The site on the target, an RNA-binding S4 domain-containing protein from Sphingomonas, posed a mixed chemical problem. Valine and leucine side chains lay among arginines and exposed strand backbone, so a binder had to cover nonpolar surface while accommodating charges and hydrogen-bonding groups.

Target sequence: MADTTLRLDQFLCFARFARTRSIAQALIGEGHIRLDGRAIHKSSAQVKVGSVLGLPVGGQVRVVRVEAIPDRRGPAPEAQACYRDLV

Starting binder, a 93-residue minibinder: SPAAEAAADEARFQPVMQHFRDAIRDAEATVRRRERQLENGEDDGDEGGEGVEAPARRARRLRSARRYLRALRRSRRLAYLAHQERVRRRAQQ

Modelled complex:
Amino acid sequence: MADTTLRLDQFLCFARFARTRSIAQALIGEGHIRLDGRAIHKSSAQVKVGSVLGLPVGGQVRVVRVEAIPDRRGPAPEAQACYRDLV
Amino acid sequence: SPAAEAAADEARFQPVMQHFRDAIRDAEATVRRRERQLENGEDDGDEGGEGVEAPARRARRLRSARRYLRALRRSRRLAYLAHQERVRRRAQQ
Repeated sequence: MADTTLRLDQFLCFARFARTRSIAQALIGEGHIRLDGRAIHKSSAQVKVGSVLGLPVGGQVRVVRVEAIPDRRGPAPEAQACYRDLV
Repeated sequence: SPAAEAAADEARFQPVMQHFRDAIRDAEATVRRRERQLENGEDDGDEGGEGVEAPARRARRLRSARRYLRALRRSRRLAYLAHQERVRRRAQQ
């Protein structure tokens, strides 16, 4: 079984939480993204299936579990299949 | 089975509440730190730049930290209410 990971900044972009990788990097730099219970400031932090992310979006904070690692920034339904809202 | 679904919902909900507890604790600490920085005229070490823009920068960072804390508290409240509604609806089935 492959244990695939992806950089946090790429995941945020590919899963459509950020429009570009640069925007993802800026979001991570604000220190408001949490990965598996820890605040993460490194864009290179690794995301895997089962990771839990806390993400500030539109005045709210979403908590999502990663269900699959995307290999590209595809259409929105493809991106949405990679995670599950826990709330 | 209904019991299995209820247990799964609760198991999914516990990590969410732990996330918010930890995140709010950390965000409250950040707000207090930014409040001190504004009061004392200090910045985090590497980000320094003294000039006419420094007080405005400190104020912006405090506002951002407070906004994030408010978003966390609102999101926790909404998550709790949504969970209570799911429990209520299941109990009425």

All structures and outcomes came from computational prediction rather than measurement, and real binding may differ. The binder met the site with two helices. Every mutation below was in the binder, and each mutant was built on and compared with the current lead, initially the starting design.

## Mutant 1: R86H

Binder R86, in helix 2, only grazed target V87. R86H was predicted to impair binding. The histidine made no steady contact, although so small a loss hardly explained the result.

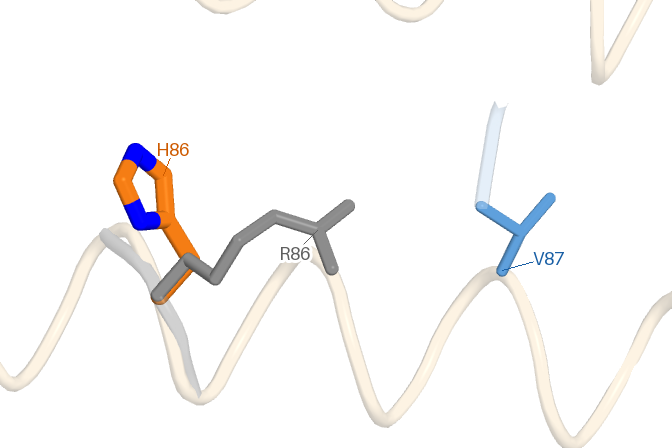
R86H beside target V87, with the old side chain gray, the new one orange and target residues blue. Dashes in these pictures mark polar contacts in a single prediction; the text counts only contacts that most of the models share.

## Mutant 2: F20V + D22N + Y68N + A79R

F20 lay against target V61 and V63, D22 brushed R34, Y68 covered H32 and hydrogen-bonded to its backbone, and A79 touched V87. The modelled interaction became much weaker, with no reliable pose. Shrinking two aromatics and placing a charge against a valine were plausible but inseparable causes.

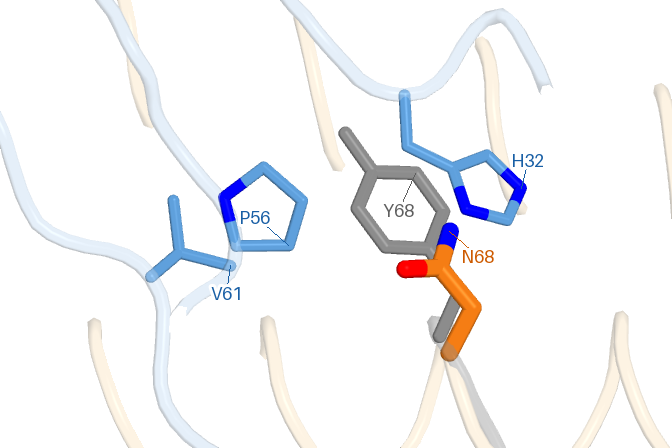
Y68N overlaid on the earlier pose, with target H32, P56 and V61.

## Mutant 3: V16I + L72Q

V16 sat against target V63, L86 and V87, and L72 against V61. Predicted affinity fell sharply, and the binder could not be placed with confidence. Isoleucine may have crowded its niche, or glutamine may have suited the nonpolar V61 poorly.

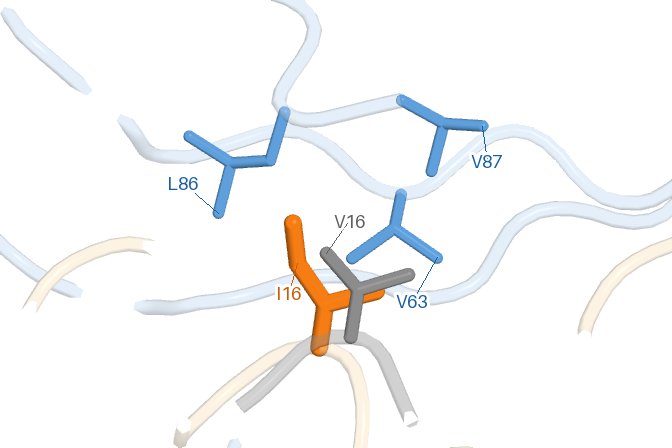
V16I with target V63, L86 and V87.

## Mutant 4: F20Y + L78R

F20 rested on target V61 and V63, while L78 scarcely reached Q60. This mutant came out ahead in the prediction and became the current lead. Y20 kept both valine contacts and added a hydrogen bond to the V61 backbone. R78 lay along target Q60 and hydrogen-bonded to it, and binder Y68 gained contact with V61. Either mutation could have helped, since each added a polar bond while preserving packing.

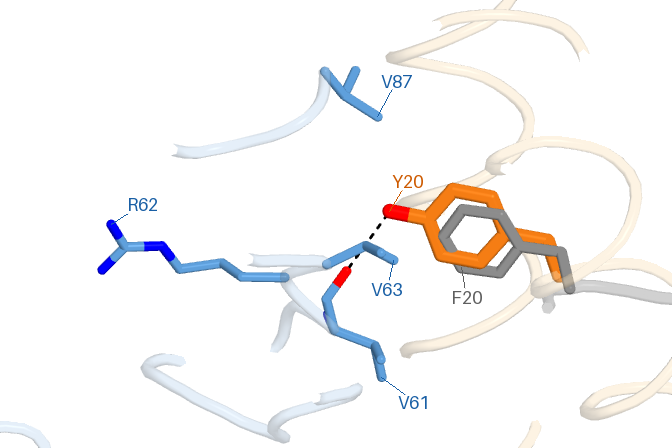
F20Y with target V61, R62, V63 and V87.

## Mutant 5: R12Q + A54Q + S75T + Q92N

Of these residues only S75 had a steady contact, touching target V61 and hydrogen-bonding to its backbone. The combination was predicted to be very harmful and gave no dependable pose. Threonine's extra methyl group may have fitted poorly near the strand, but it was not tested alone.

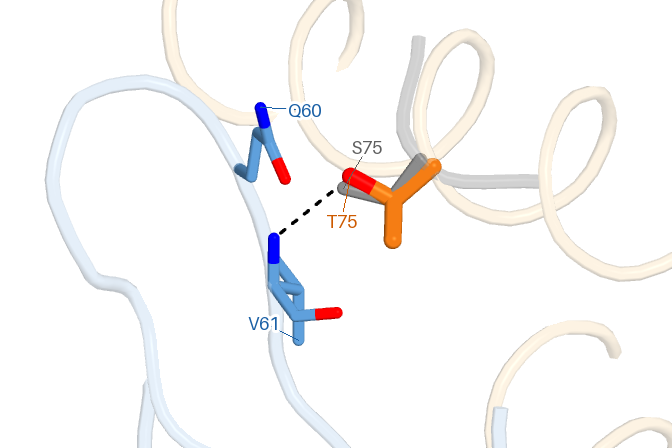
S75T with target Q60 and V61.

## Mutant 6: H19Q

H19, in helix 1, lay against target R34 and V63. With H19Q the mutant fell far behind in the prediction, and its placement became uncertain. The flat ring may have supplied packing that this particular lead depended on.

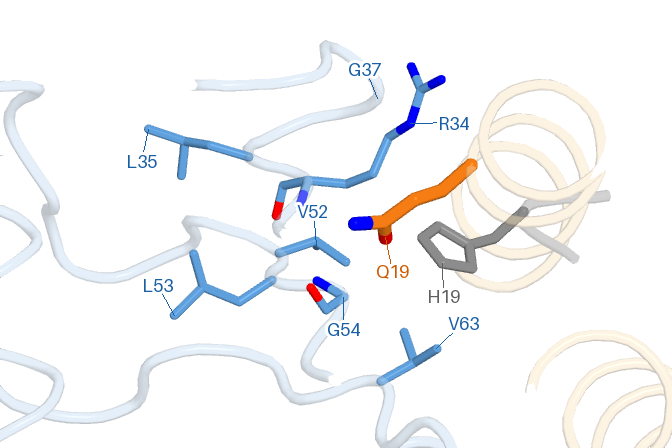
H19Q amid target residues including R34, G54 and V63.

## Mutant 7: E28K

E28 had no steady contact with the target. Reversing its charge left predicted affinity about the same, and the mutation was not kept. K28 was equally uninvolved, probably lying too far from the site to matter.

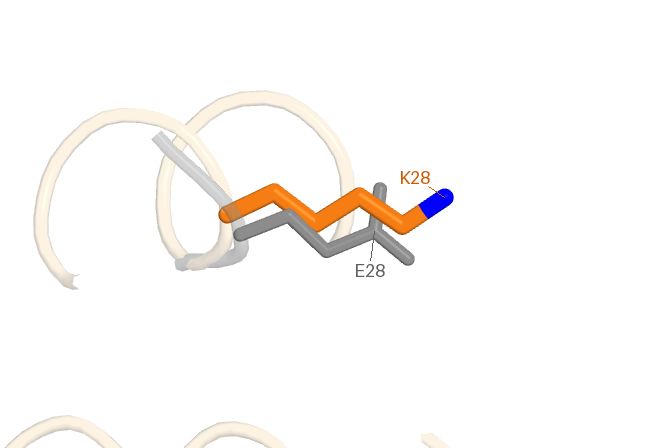
E28K, with no target residue close enough to be drawn.

## Mutant 8: R74T

R74 hydrogen-bonded to the backbone of target G59. R74T was predicted to be harmless but offered no gain, so the current lead stood. The shorter threonine lost the bond, suggesting that it had contributed little.

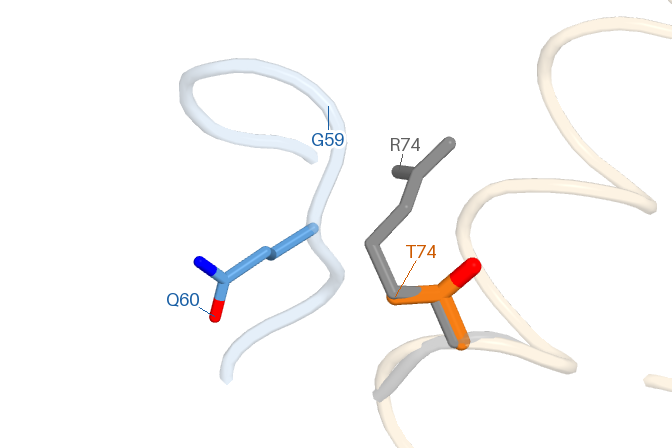
R74T with target G59 and Q60.

## Mutant 9: V16Q + Y20H + Y68V + R78L

V16 touched target V63, L86 and V87. Y20 and Y68 both covered V61 and bonded to the backbones of V61 and H32, respectively, while R78 bonded to Q60. Predicted binding deteriorated greatly, leaving no credible pose. The loss of both tyrosines and the added polarity at position 16 probably undermined several contacts at once.

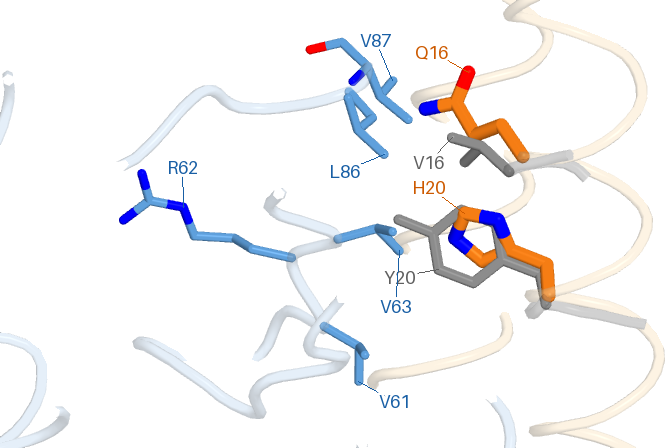
Y20H and V16Q overlaid on the earlier pose, with target V61, R62, V63, L86 and V87.

## Mutant 10: P15F

P15, in helix 1, made no steady target contact. P15F was predicted to improve binding and was carried forward. The phenyl ring reached target V52 and L86, while binder Y20 gained contact with V87 and binder S64 hydrogen-bonded to H32. Covering more nonpolar surface was the likely benefit, though removing a proline may also have steadied the helix.

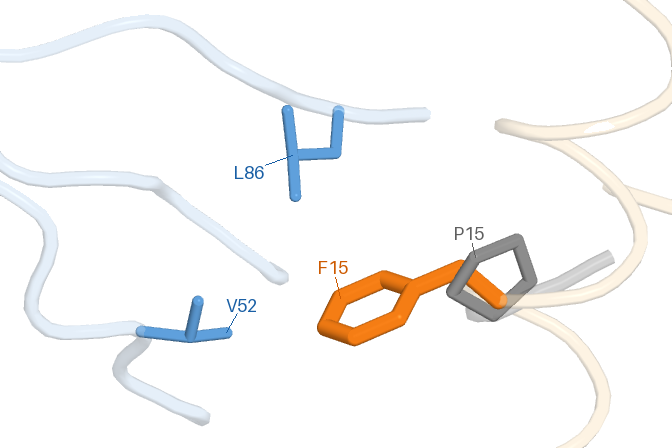
P15F with target V52 and L86.

## Mutant 11: V16I + E35Q + A56L + S75T

In the current lead, V16 touched target L86 and V87, and S75 hydrogen-bonded to Q60 and the V61 backbone. E35 and A56 had no steady target partners. The modelled interaction weakened substantially. I16 added contact with V63, T75 kept V61 but lost the Q60 bond, and the other two stayed clear of the target. These modest changes did not explain so large a decline, although V16I and S75T had each appeared in an earlier setback.

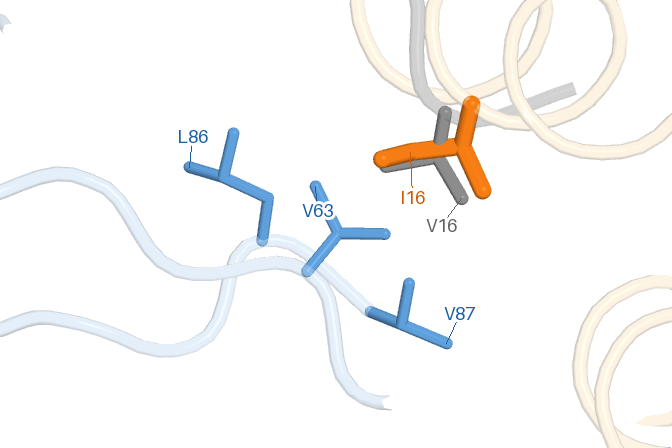
V16I with target V63, L86 and V87.

## Mutant 12: E5I + H19Q + E50T + A82L

H19 touched target R34 and V63, whereas E5, E50 and A82 had no steady contacts. Predicted affinity increased, and all four mutations entered the current lead. Q19 retained only V63, L82 grazed V87, I5 and T50 remained uninvolved, and binder V16 lost contact with V87. The contacts did not account for the gain. Since H19Q alone had been predicted to be very harmful, its effect apparently depended on context, perhaps on F15 or the accompanying mutations.

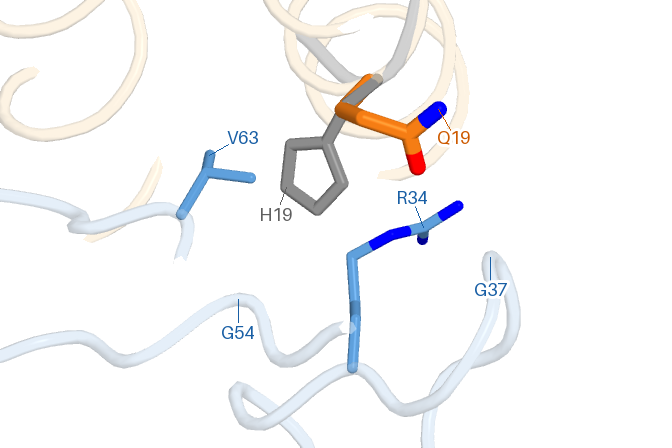
H19Q with target R34, G37, G54 and V63.

## Mutant 13: R12E + L72F + R78Q + A79Y

R12 now lay against target L86 and bonded to its backbone, despite the like charge of nearby R84. L72 touched V61, A79 touched V87, and R78 only skimmed Q60 and V87. The mutant was predicted to impair binding severely, and the pose shifted. E12 formed salt bridges with target R65 and R84, F72 added R34, Y79 added L86, and Q78 lost contact. Meanwhile the F15 contact with L86, the Q19 contact with V63 and the Y20 bond to V61 disappeared. The new charge pairs or bulkier rings may have displaced the binder from a better fit.

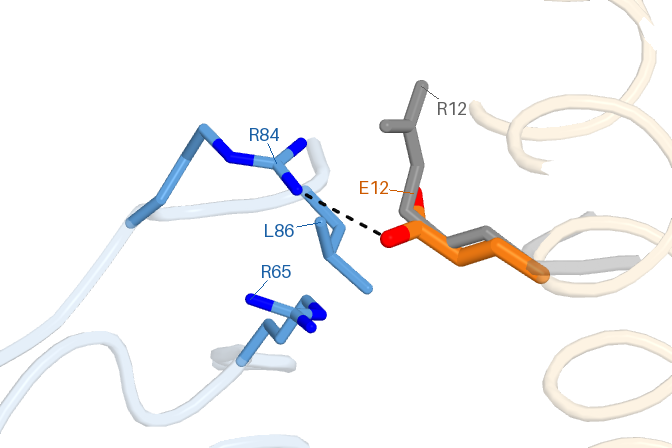
R12E with target R65, R84 and L86, the old binder overlaid on the new pose.

## Mutant 14: R12I + F15R + V16W + D22Y

R12, F15 and V16 all met target L86, F15 also reached V52, and D22 brushed R34. The prediction put this mutant far behind, without a trustworthy pose. Adding charge at position 15 and bulk at 16, while removing the side chain that bonded to the L86 backbone, probably disrupted this nonpolar cluster.

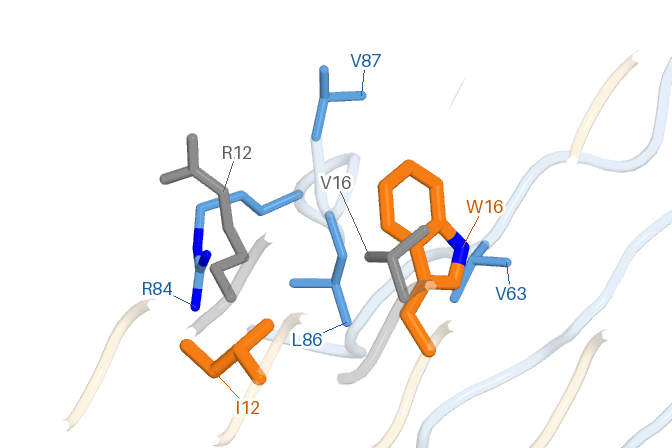
V16W and R12I with target V63, R84, L86 and V87.

## Mutant 15: Q19K + D26G + Y68D + A71G

Q19 touched target V63, D26 formed a salt bridge with R34, and A71 rested on Q60. Y68 covered H32, P56 and V61 and bonded to the H32 backbone. Predicted affinity dropped steeply, and no convincing pose emerged. The mutations removed a salt bridge and an aromatic ring, and two glycines may have loosened the helices.

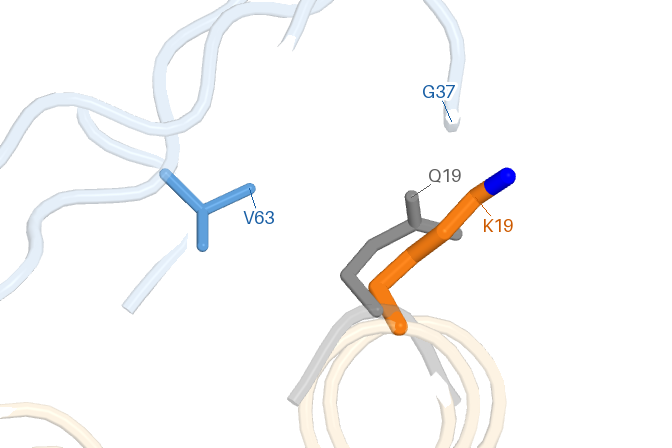
Q19K overlaid on the earlier pose, with target G37 and V63.

## Mutant 16: V16Y + Y20M + D22K + A23D

V16 touched target L86, and Y20 covered V61, V63 and V87 while bonding to the V61 backbone. A23 lay against R34, which D22 just reached. The set was predicted to be strongly harmful. Y16 met V87 instead of L86, M20 and K22 had no steady contacts, and binder R12 lost its hold on L86. New salt bridges from D23 to target R34 and from binder R67 to target E30 apparently could not offset the lost packing and backbone bonds.

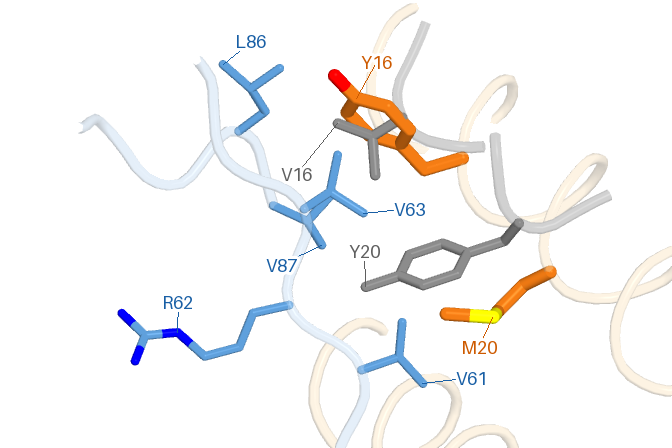
Y20M and V16Y with target V61, R62, V63, L86 and V87.

## What the predictions favored

The best design was mutant 12, which carried E5I + P15F + H19Q + F20Y + E50T + L78R + A82L. It had a confidently modelled interface and was predicted to bind far better than the start.

Final binder: SPAAIAAADEARFQFVMQQYRDAIRDAEATVRRRERQLENGEDDGDEGGTGVEAPARRARRLRSARRYLRALRRSRRRAYLLHQERVRRRAQQ

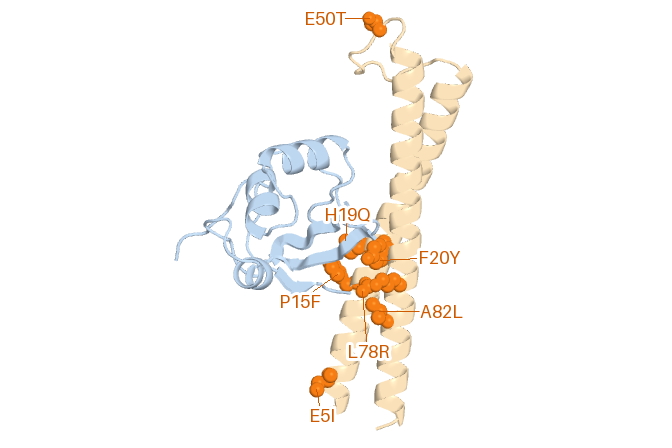
The final complex, with the target pale blue, the binder pale orange and side chains differing from the start as orange spheres.

The predictions favored nonpolar coverage of the target combined with hydrogen bonds to its backbone. In helix 1, this meant an aromatic at binder position 15 against target V52 and L86, the only gain traced to a single mutation, and a compact valine at 16. Tyrosine at 20 covered target V61, V63 and V87 and bonded to V61, R12 held the L86 backbone, and the acidic D26 paired with target R34. Position 19 accepted glutamine against V63 only in some contexts.

In helix 2, the favored arrangement placed Y68 over target H32, P56 and V61, with L72 and a small, hydrogen-bonding S75 also on V61. Alanines at 71 and 79 fitted against target Q60 and V87, whereas positions 28 and 74 tolerated the substitutions tried.

The predictions argued against replacing either tyrosine, enlarging residues 16, 75 or 79, putting charge on the nonpolar patch, or trading packing and backbone bonds for salt bridges. These cautions came from combined mutations, so none was established for a single position.